The target is a bacterial protein containing a DUF4258 domain. Its binding site combines a helical region with neighboring strands and loops, where charged side chains sit beside nonpolar ones.

Target sequence: MPKAAVNASIPPAAGANAARYVTIIYTKHALEMLAQRKLKKELADECAKNPDKILPAREDKKIYLKNFGKNYLKLIISEEEKQLVVVTLYWLAKKRSEK

The starting design is a helical minibinder of 93 residues: SVIEEMRRLYDRAIRHMRRVLREGRGREARREAEYIIDDAMYQGADLAEDYGADPEAVRELYRYVLRRLRRIADPEFVRRIERELERIYRRLQ

Here is the predicted structure of the unmutated complex.
């Protein structure tokens, strides 16, 4: 049981974890991919804020996934102390069997 | 074919990296080049796994990619990518 449940004293890091009050930063590459892949930044922001799944990735990065109906949006995130850095993003391709 | 799609993916990434490394300098250019190739590796791995790519064809493609990278990036960078591509290849077997 975390101490926050006992006395409600929340350290600043706990507030960031509980409410996701972190800044979302896009690398230059990620910004270029938004344009090139015709990806709305609002969807990427939504995935970063409210992912359906978070999976480990290579080099201590994370994979954030969110289902927007037809496809999952995949973000590669570097989680830093006060910010989430979107390294790149793309729609997951549909598998052949799901045509 | 999935191998052709993967090759196009890596070719685009390598051309982009070449521009970034040629036009930029220092750690920022290198960091951006890393983001570019990492993007290609994530997408390439997804394609290979999702569509059941022939592991031998993937191995040949990776050799081609590494040959291209050796021409534009320093040896330490290339060794990192080689290790990552090897990891992906082994997951396909």
């Amino acid at each position: 049981m975390p101490k926050a449940a006992v006395n409600a004293s929340i350290p600043p890091a706990a507030g960031a974890n509980a409410a996701r009050y972190v800044t979302i930063i896009y690398t230059k590459h990620a910004l270029e991919m938004l344009a090139q892949r015709k990806l709305k930044k609002e969807l990427a922001d939504e995935c970063a804020k409210n992912p359906d799944k978070i999976l480990p990735a290579r080099e201590d990065k994370k994979i954030y996934l969110k289902n927007f109906g037809k496809n999952y949006l995949k973000l590669i995130i570097s989680e830093e102390e006060k910010q989430l850095v979107v390294v790149t993003l793309y729609w997951l391709a549909k598998k052949r069997s799901e045509k | 074919s999935v191998i052709e799609e993967m090759r196009r993916l890596y070719d685009r990434a390598i051309r982009h990296m070449r521009r970034v490394l040629r036009e930029g300098r220092g750690r920022e250019a290198r960091r951006e080049a890393e983001y570019i190739i990492d993007d290609a590796m994530y997408q390439g791995a997804d394609l290979a796994e999702d569509y059941g790519a022939d592991p031998e064809a993937v191995r040949e493609l990776y050799r081609y990619v590494l040959r291209r990278l050796r021409r534009i990036a320093d040896p330490e960078f290339v060794r990192r990518i080689e290790r990552e591509l090897e990891r992906i290849y082994r997951r396909l077997q």

The binder's second helix supplies most of the interface, running from target K28 and H29 across to I76 and Y90, while its fourth helix reaches target R58. All structures and outcomes here are computational predictions, untested by experiment. Each candidate is built on the running best and compared with it, and every changed position belongs to the binder.

## Candidate 1: positions 35 and 43

The changes are Y to P at position 35 and Q to E at position 43. Y35 packs against target T27, H29 and V87, and Q43 against target Y90. The candidate ranks worse. E43 gains a salt bridge to target R37, but P35 reaches only H29. Proline may disturb the helix, though neither change is tested alone.

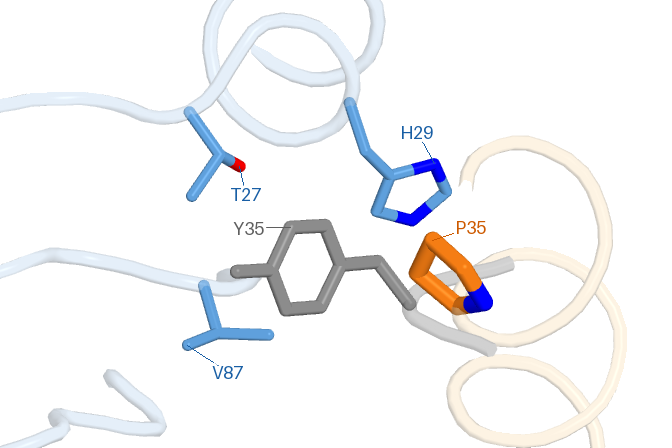
Y to P at position 35, with the old side chain gray, the new one orange, and target T27, H29 and V87 blue. In every panel, a dashed line is a polar contact in that particular model; a bond that most other predictions lack is treated as absent in the text.

## Candidate 2: positions 32 and 36

E to L at position 32 accompanies I to L at position 36. Binder E32 lies against target K28 and H29 and hydrogen-bonds to the H29 backbone; I36 only grazes H29. Predicted affinity decreases sharply, and no reliable binding arrangement emerges. Leucine's side chain cannot make that hydrogen bond, which may contribute.

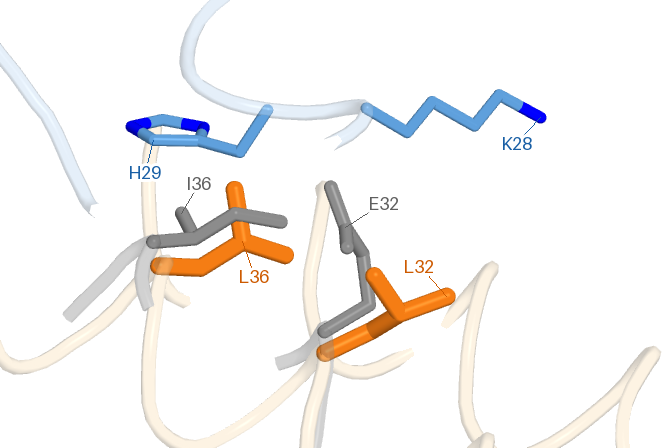
E to L at position 32 and I to L at position 36, beside target K28 and H29.

## Candidate 3: positions 16 and 42

This candidate pairs H to N at position 16 with Y to D at position 42. H16 brushes target E32, while Y42 rests on target A57, R58, I76 and Y90. It ranks worse. N16 makes no lasting contact. D42 pairs with R58, but the ring's packing is gone, as is binder E84's salt bridge to R58. A small acid probably suits this partly nonpolar patch poorly.

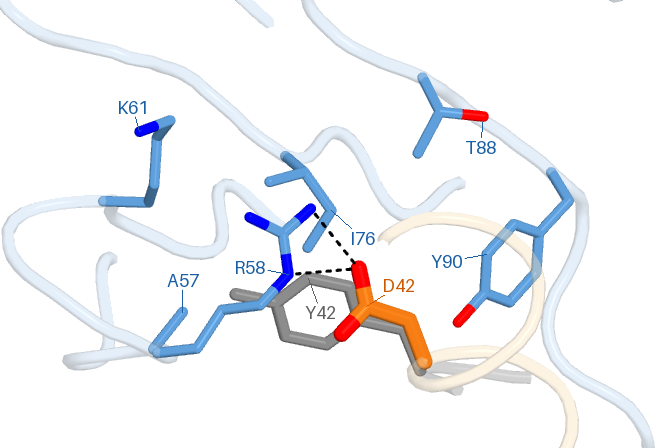
Y to D at position 42, near target A57, R58, I76 and Y90.

## Candidate 4: position 42

Y to F at position 42 removes the hydroxyl from that same ring. Predicted affinity increases, and this becomes the running best. F42 keeps target A57, I76 and Y90 as neighbors and trades R58 for I63. The hydrogen bond to Y90 survives because it uses the binder's backbone. A wholly nonpolar ring plausibly sits more comfortably against isoleucines.

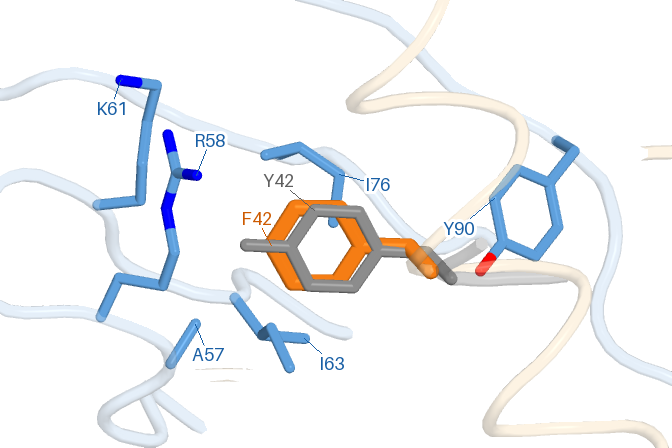
Y to F at position 42, among target A57, I63, I76 and Y90.

## Candidate 5: position 46

D to E at position 46 lengthens an acid that forms a salt bridge with target K74 and a hydrogen bond with Y90. The result ranks far worse. E46 keeps both interactions, yet binder F42 loses its packing and backbone hydrogen bond with Y90. The extra carbon may upset the local fit, so even a charge-preserving change can be costly.

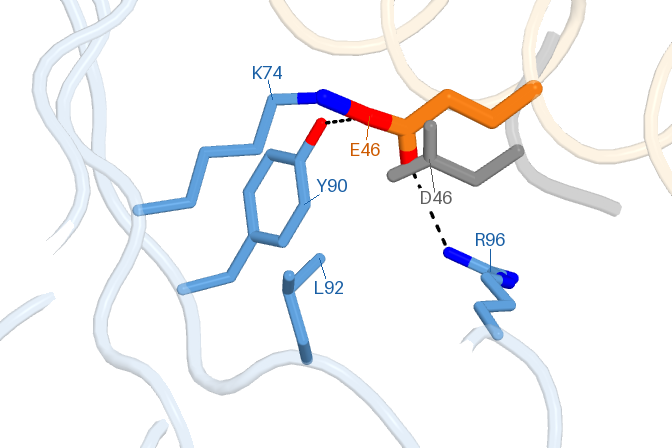
D to E at position 46, near target K74 and Y90.

## Candidate 6: position 35

Next comes Y to I at position 35, where the running best touches target T27 and V87. Predicted affinity is essentially unchanged, and Y35 stays. I35 covers both residues plus H29, although binder E32 loses its hydrogen bond to H29. Nonpolar bulk seems sufficient here, with or without a ring.

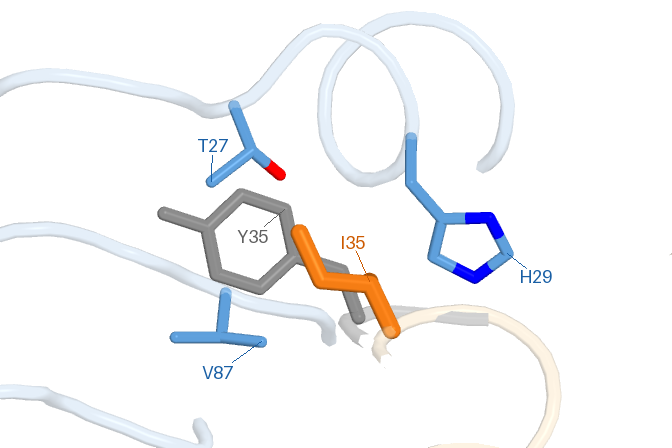
Y to I at position 35, against target T27, H29 and V87.

## Candidate 7: position 35

Y to R at position 35 puts a positive charge where the ring meets target T27 and V87. This brings a large decrease in predicted affinity, with no dependable placement of the binder. Arginine may be ill suited to packing against valine, especially with target K28 nearby.

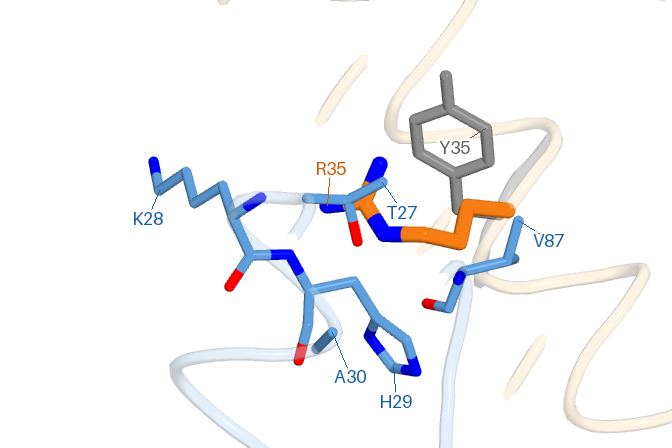
Y to R at position 35, overlaid on the earlier design's pose near target T27, K28 and V87.

## Candidate 8: positions 38 and 42

Here D to Q at position 38 joins F to W at position 42. D38 forms a salt bridge with target R58; F42 contacts target A57, I63, I76 and Y90. The pair ranks much worse. Q38 hydrogen-bonds to target E59 instead, while W42 lies against I76, V87 and T88. Tryptophan may be too large for the original seat, but the lost charge could also matter.

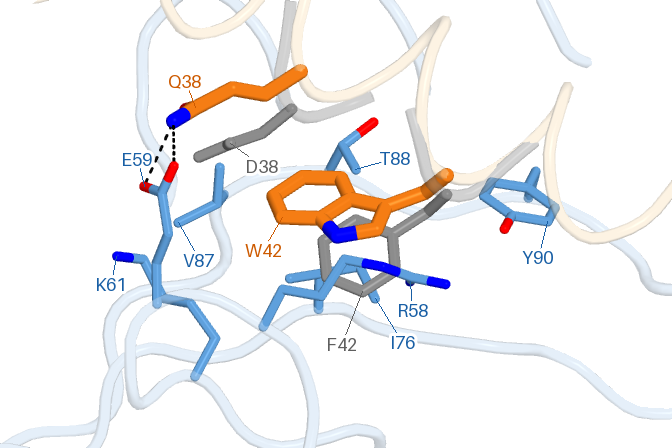
F to W at position 42 and D to Q at position 38, around target R58, E59, I76, V87 and T88.

## Candidate 9: positions 45 and 87

The changes are A to E at position 45 and R to E at position 87. A45 has no consistent target contact, and R87 lightly touches target A57 and R58. Predicted affinity increases, so both are carried forward alongside F42. E45 forms a salt bridge with R58 and E87 packs against it, while binder D38 gives up its own bridge. More negative charge around this arginine is a likely explanation, though the credit cannot be divided.

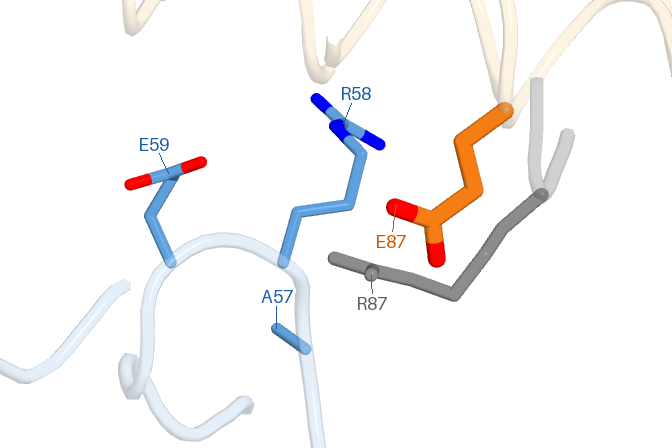
R to E at position 87, beside target A57, R58 and E59.

## Candidate 10: position 49

E to V at position 49 replaces a residue with no persistent target contact. The ranking hardly moves, and E49 is kept. Valine finds no partner either, consistent with a position outside the interface.

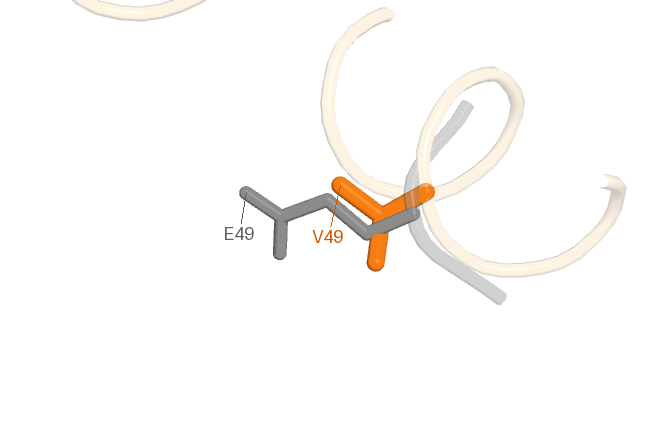
E to V at position 49, with no target residue close enough to draw.

## Candidate 11: position 32

E to H at position 32 replaces the acid that lies against target K28 and H29 and bonds to the H29 backbone. Predicted affinity decreases. H32 retains only the packing on H29, and binder E45 loses its bridge to target R58. New contacts from binder L9 apparently do not compensate.

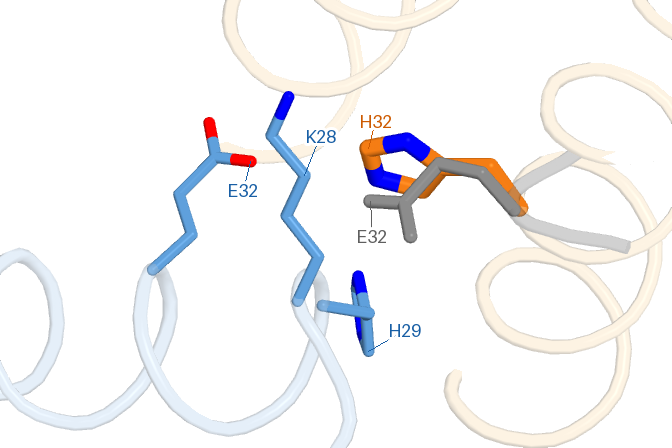
E to H at position 32, near target K28, H29 and E32.

## Candidate 12: positions 42 and 43

F to Y at position 42 comes with Q to W at position 43. F42 now rests on target A57, R58 and I76, and Q43 on target Y90. This candidate ranks far worse. Y42 hydrogen-bonds to the R58 backbone and W43 touches target R37 and Y90, but the binder shifts and its E32 loses the bond to H29. Tyrosine already ranked below phenylalanine, and tryptophan's bulk may add strain.

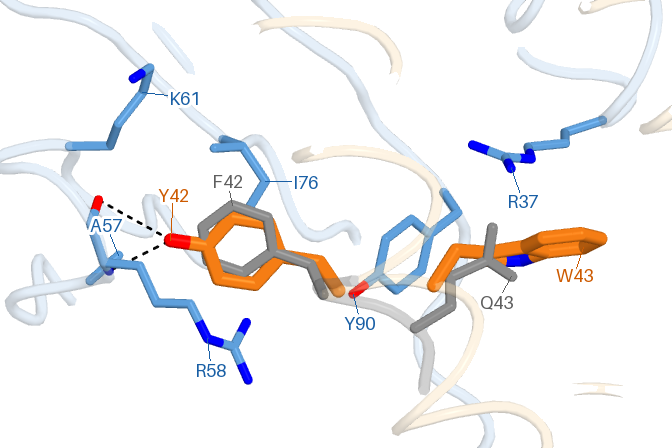
F to Y at position 42 and Q to W at position 43, near target R37, R58, I76 and Y90.

## Candidate 13: position 32

E to Y at position 32 brings a large ring to the acid's place beside target K28 and H29. Predicted affinity decreases steeply. Y32 touches both, but the backbone hydrogen bond disappears, the binder moves, and its E45 no longer pairs with target R58. Packing alone seems unable to replace glutamate.

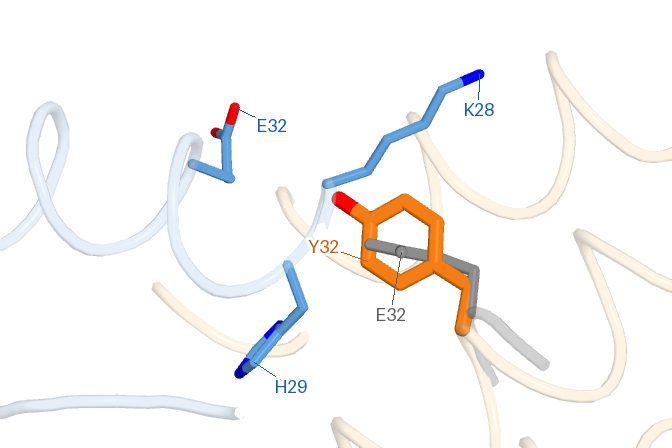
E to Y at position 32, beside target K28, H29 and E32.

## Candidate 14: positions 35 and 39

Y to Q at position 35 is combined with D to Q at position 39. Y35 covers target T27, H29 and V87; D39 hydrogen-bonds to target H29 and T88 and forms a salt bridge with R37. The combination ranks much worse. Q39 keeps the hydrogen bonds and adds packing but cannot form the bridge, while Q35 touches only H29. Either loss could be responsible.

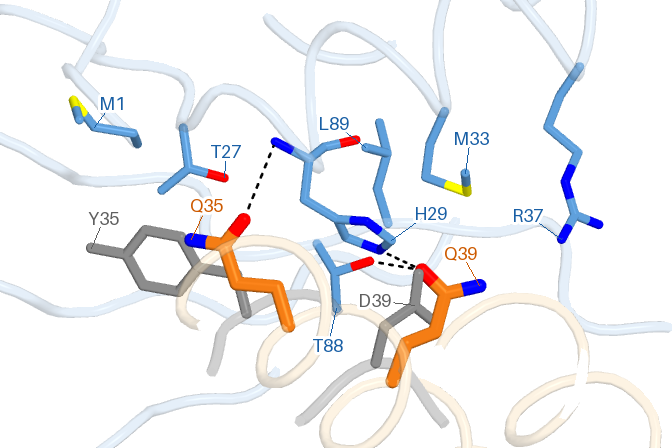
D to Q at position 39 and Y to Q at position 35, around target T27, H29, R37 and T88.

## Candidate 15: position 32

E to L at position 32 now appears alone, removing the acid that contacts target K28 and H29. A large decrease in predicted affinity follows, and the binder has no convincing placement. Leucine here is thus damaging without any change at position 36. Like histidine and tyrosine, it lacks the negative charge that may complement K28.

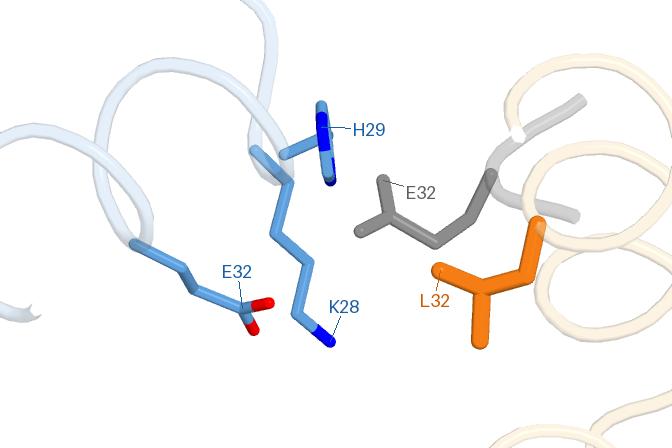
E to L at position 32, superimposed on the earlier design's pose near target K28, H29 and E32.

## Candidate 16: position 91

R to A at position 91 removes a positive charge close to target R58. The candidate ranks about level with the running best, so R91 remains. A91 makes no regular contact, and any repulsion relieved appears unimportant.

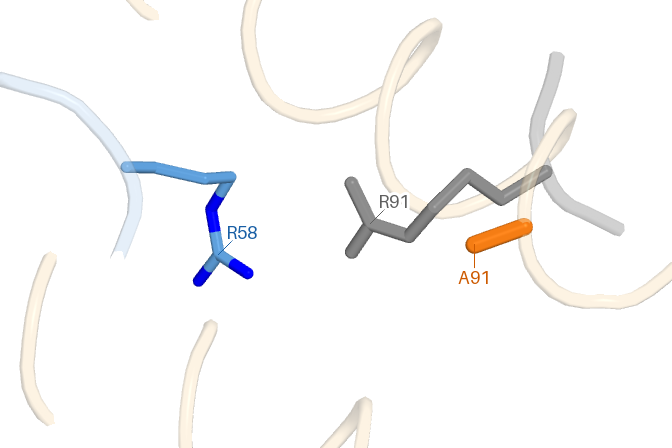
R to A at position 91, near target R58.

## What the target favors

The best design overall is candidate 9, which carries F42, E45 and E87. It ranks far better than the start, and its interface is predicted with confidence.

Final sequence: SVIEEMRRLYDRAIRHMRRVLREGRGREARREAEYIIDDAMFQGEDLAEDYGADPEAVRELYRYVLRRLRRIADPEFVRRIERELEEIYRRLQ

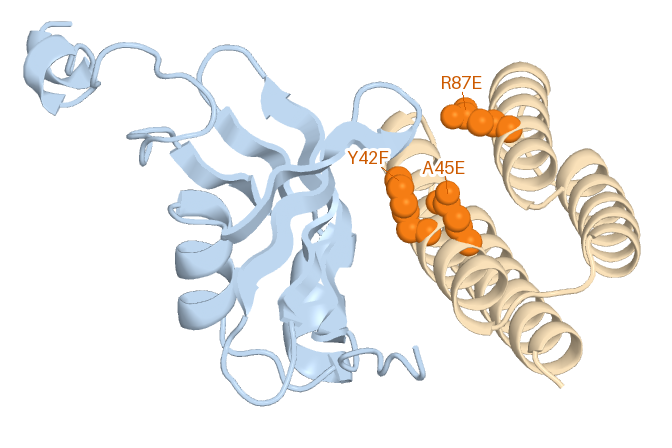
The final complex, with the target pale blue, the binder pale orange, and side chains that differ from the start as orange spheres.

The predictions favor a second helix that combines well-placed acids with nonpolar packing. Binder position 32 prefers glutamate beside target K28 and H29, and position 46 prefers the shorter aspartate for target K74 and Y90. D39 links target H29, R37 and T88, although it was never changed alone. Position 35 accepts tyrosine or isoleucine against target T27 and V87, while position 42 does best with phenylalanine against target A57 and I76. Glutamates at positions 45 and 87 are favored as a pair around target R58.

The predictions argue against leucine, histidine or tyrosine at position 32, arginine at 35, and glutamate at 46. Proline or glutamine at 35, aspartate at 42, and tryptophan at 42 or 43 are also suspect, though each was tried only alongside another change. Positions 49 and 91 tolerate the replacements tried, with no clear gain.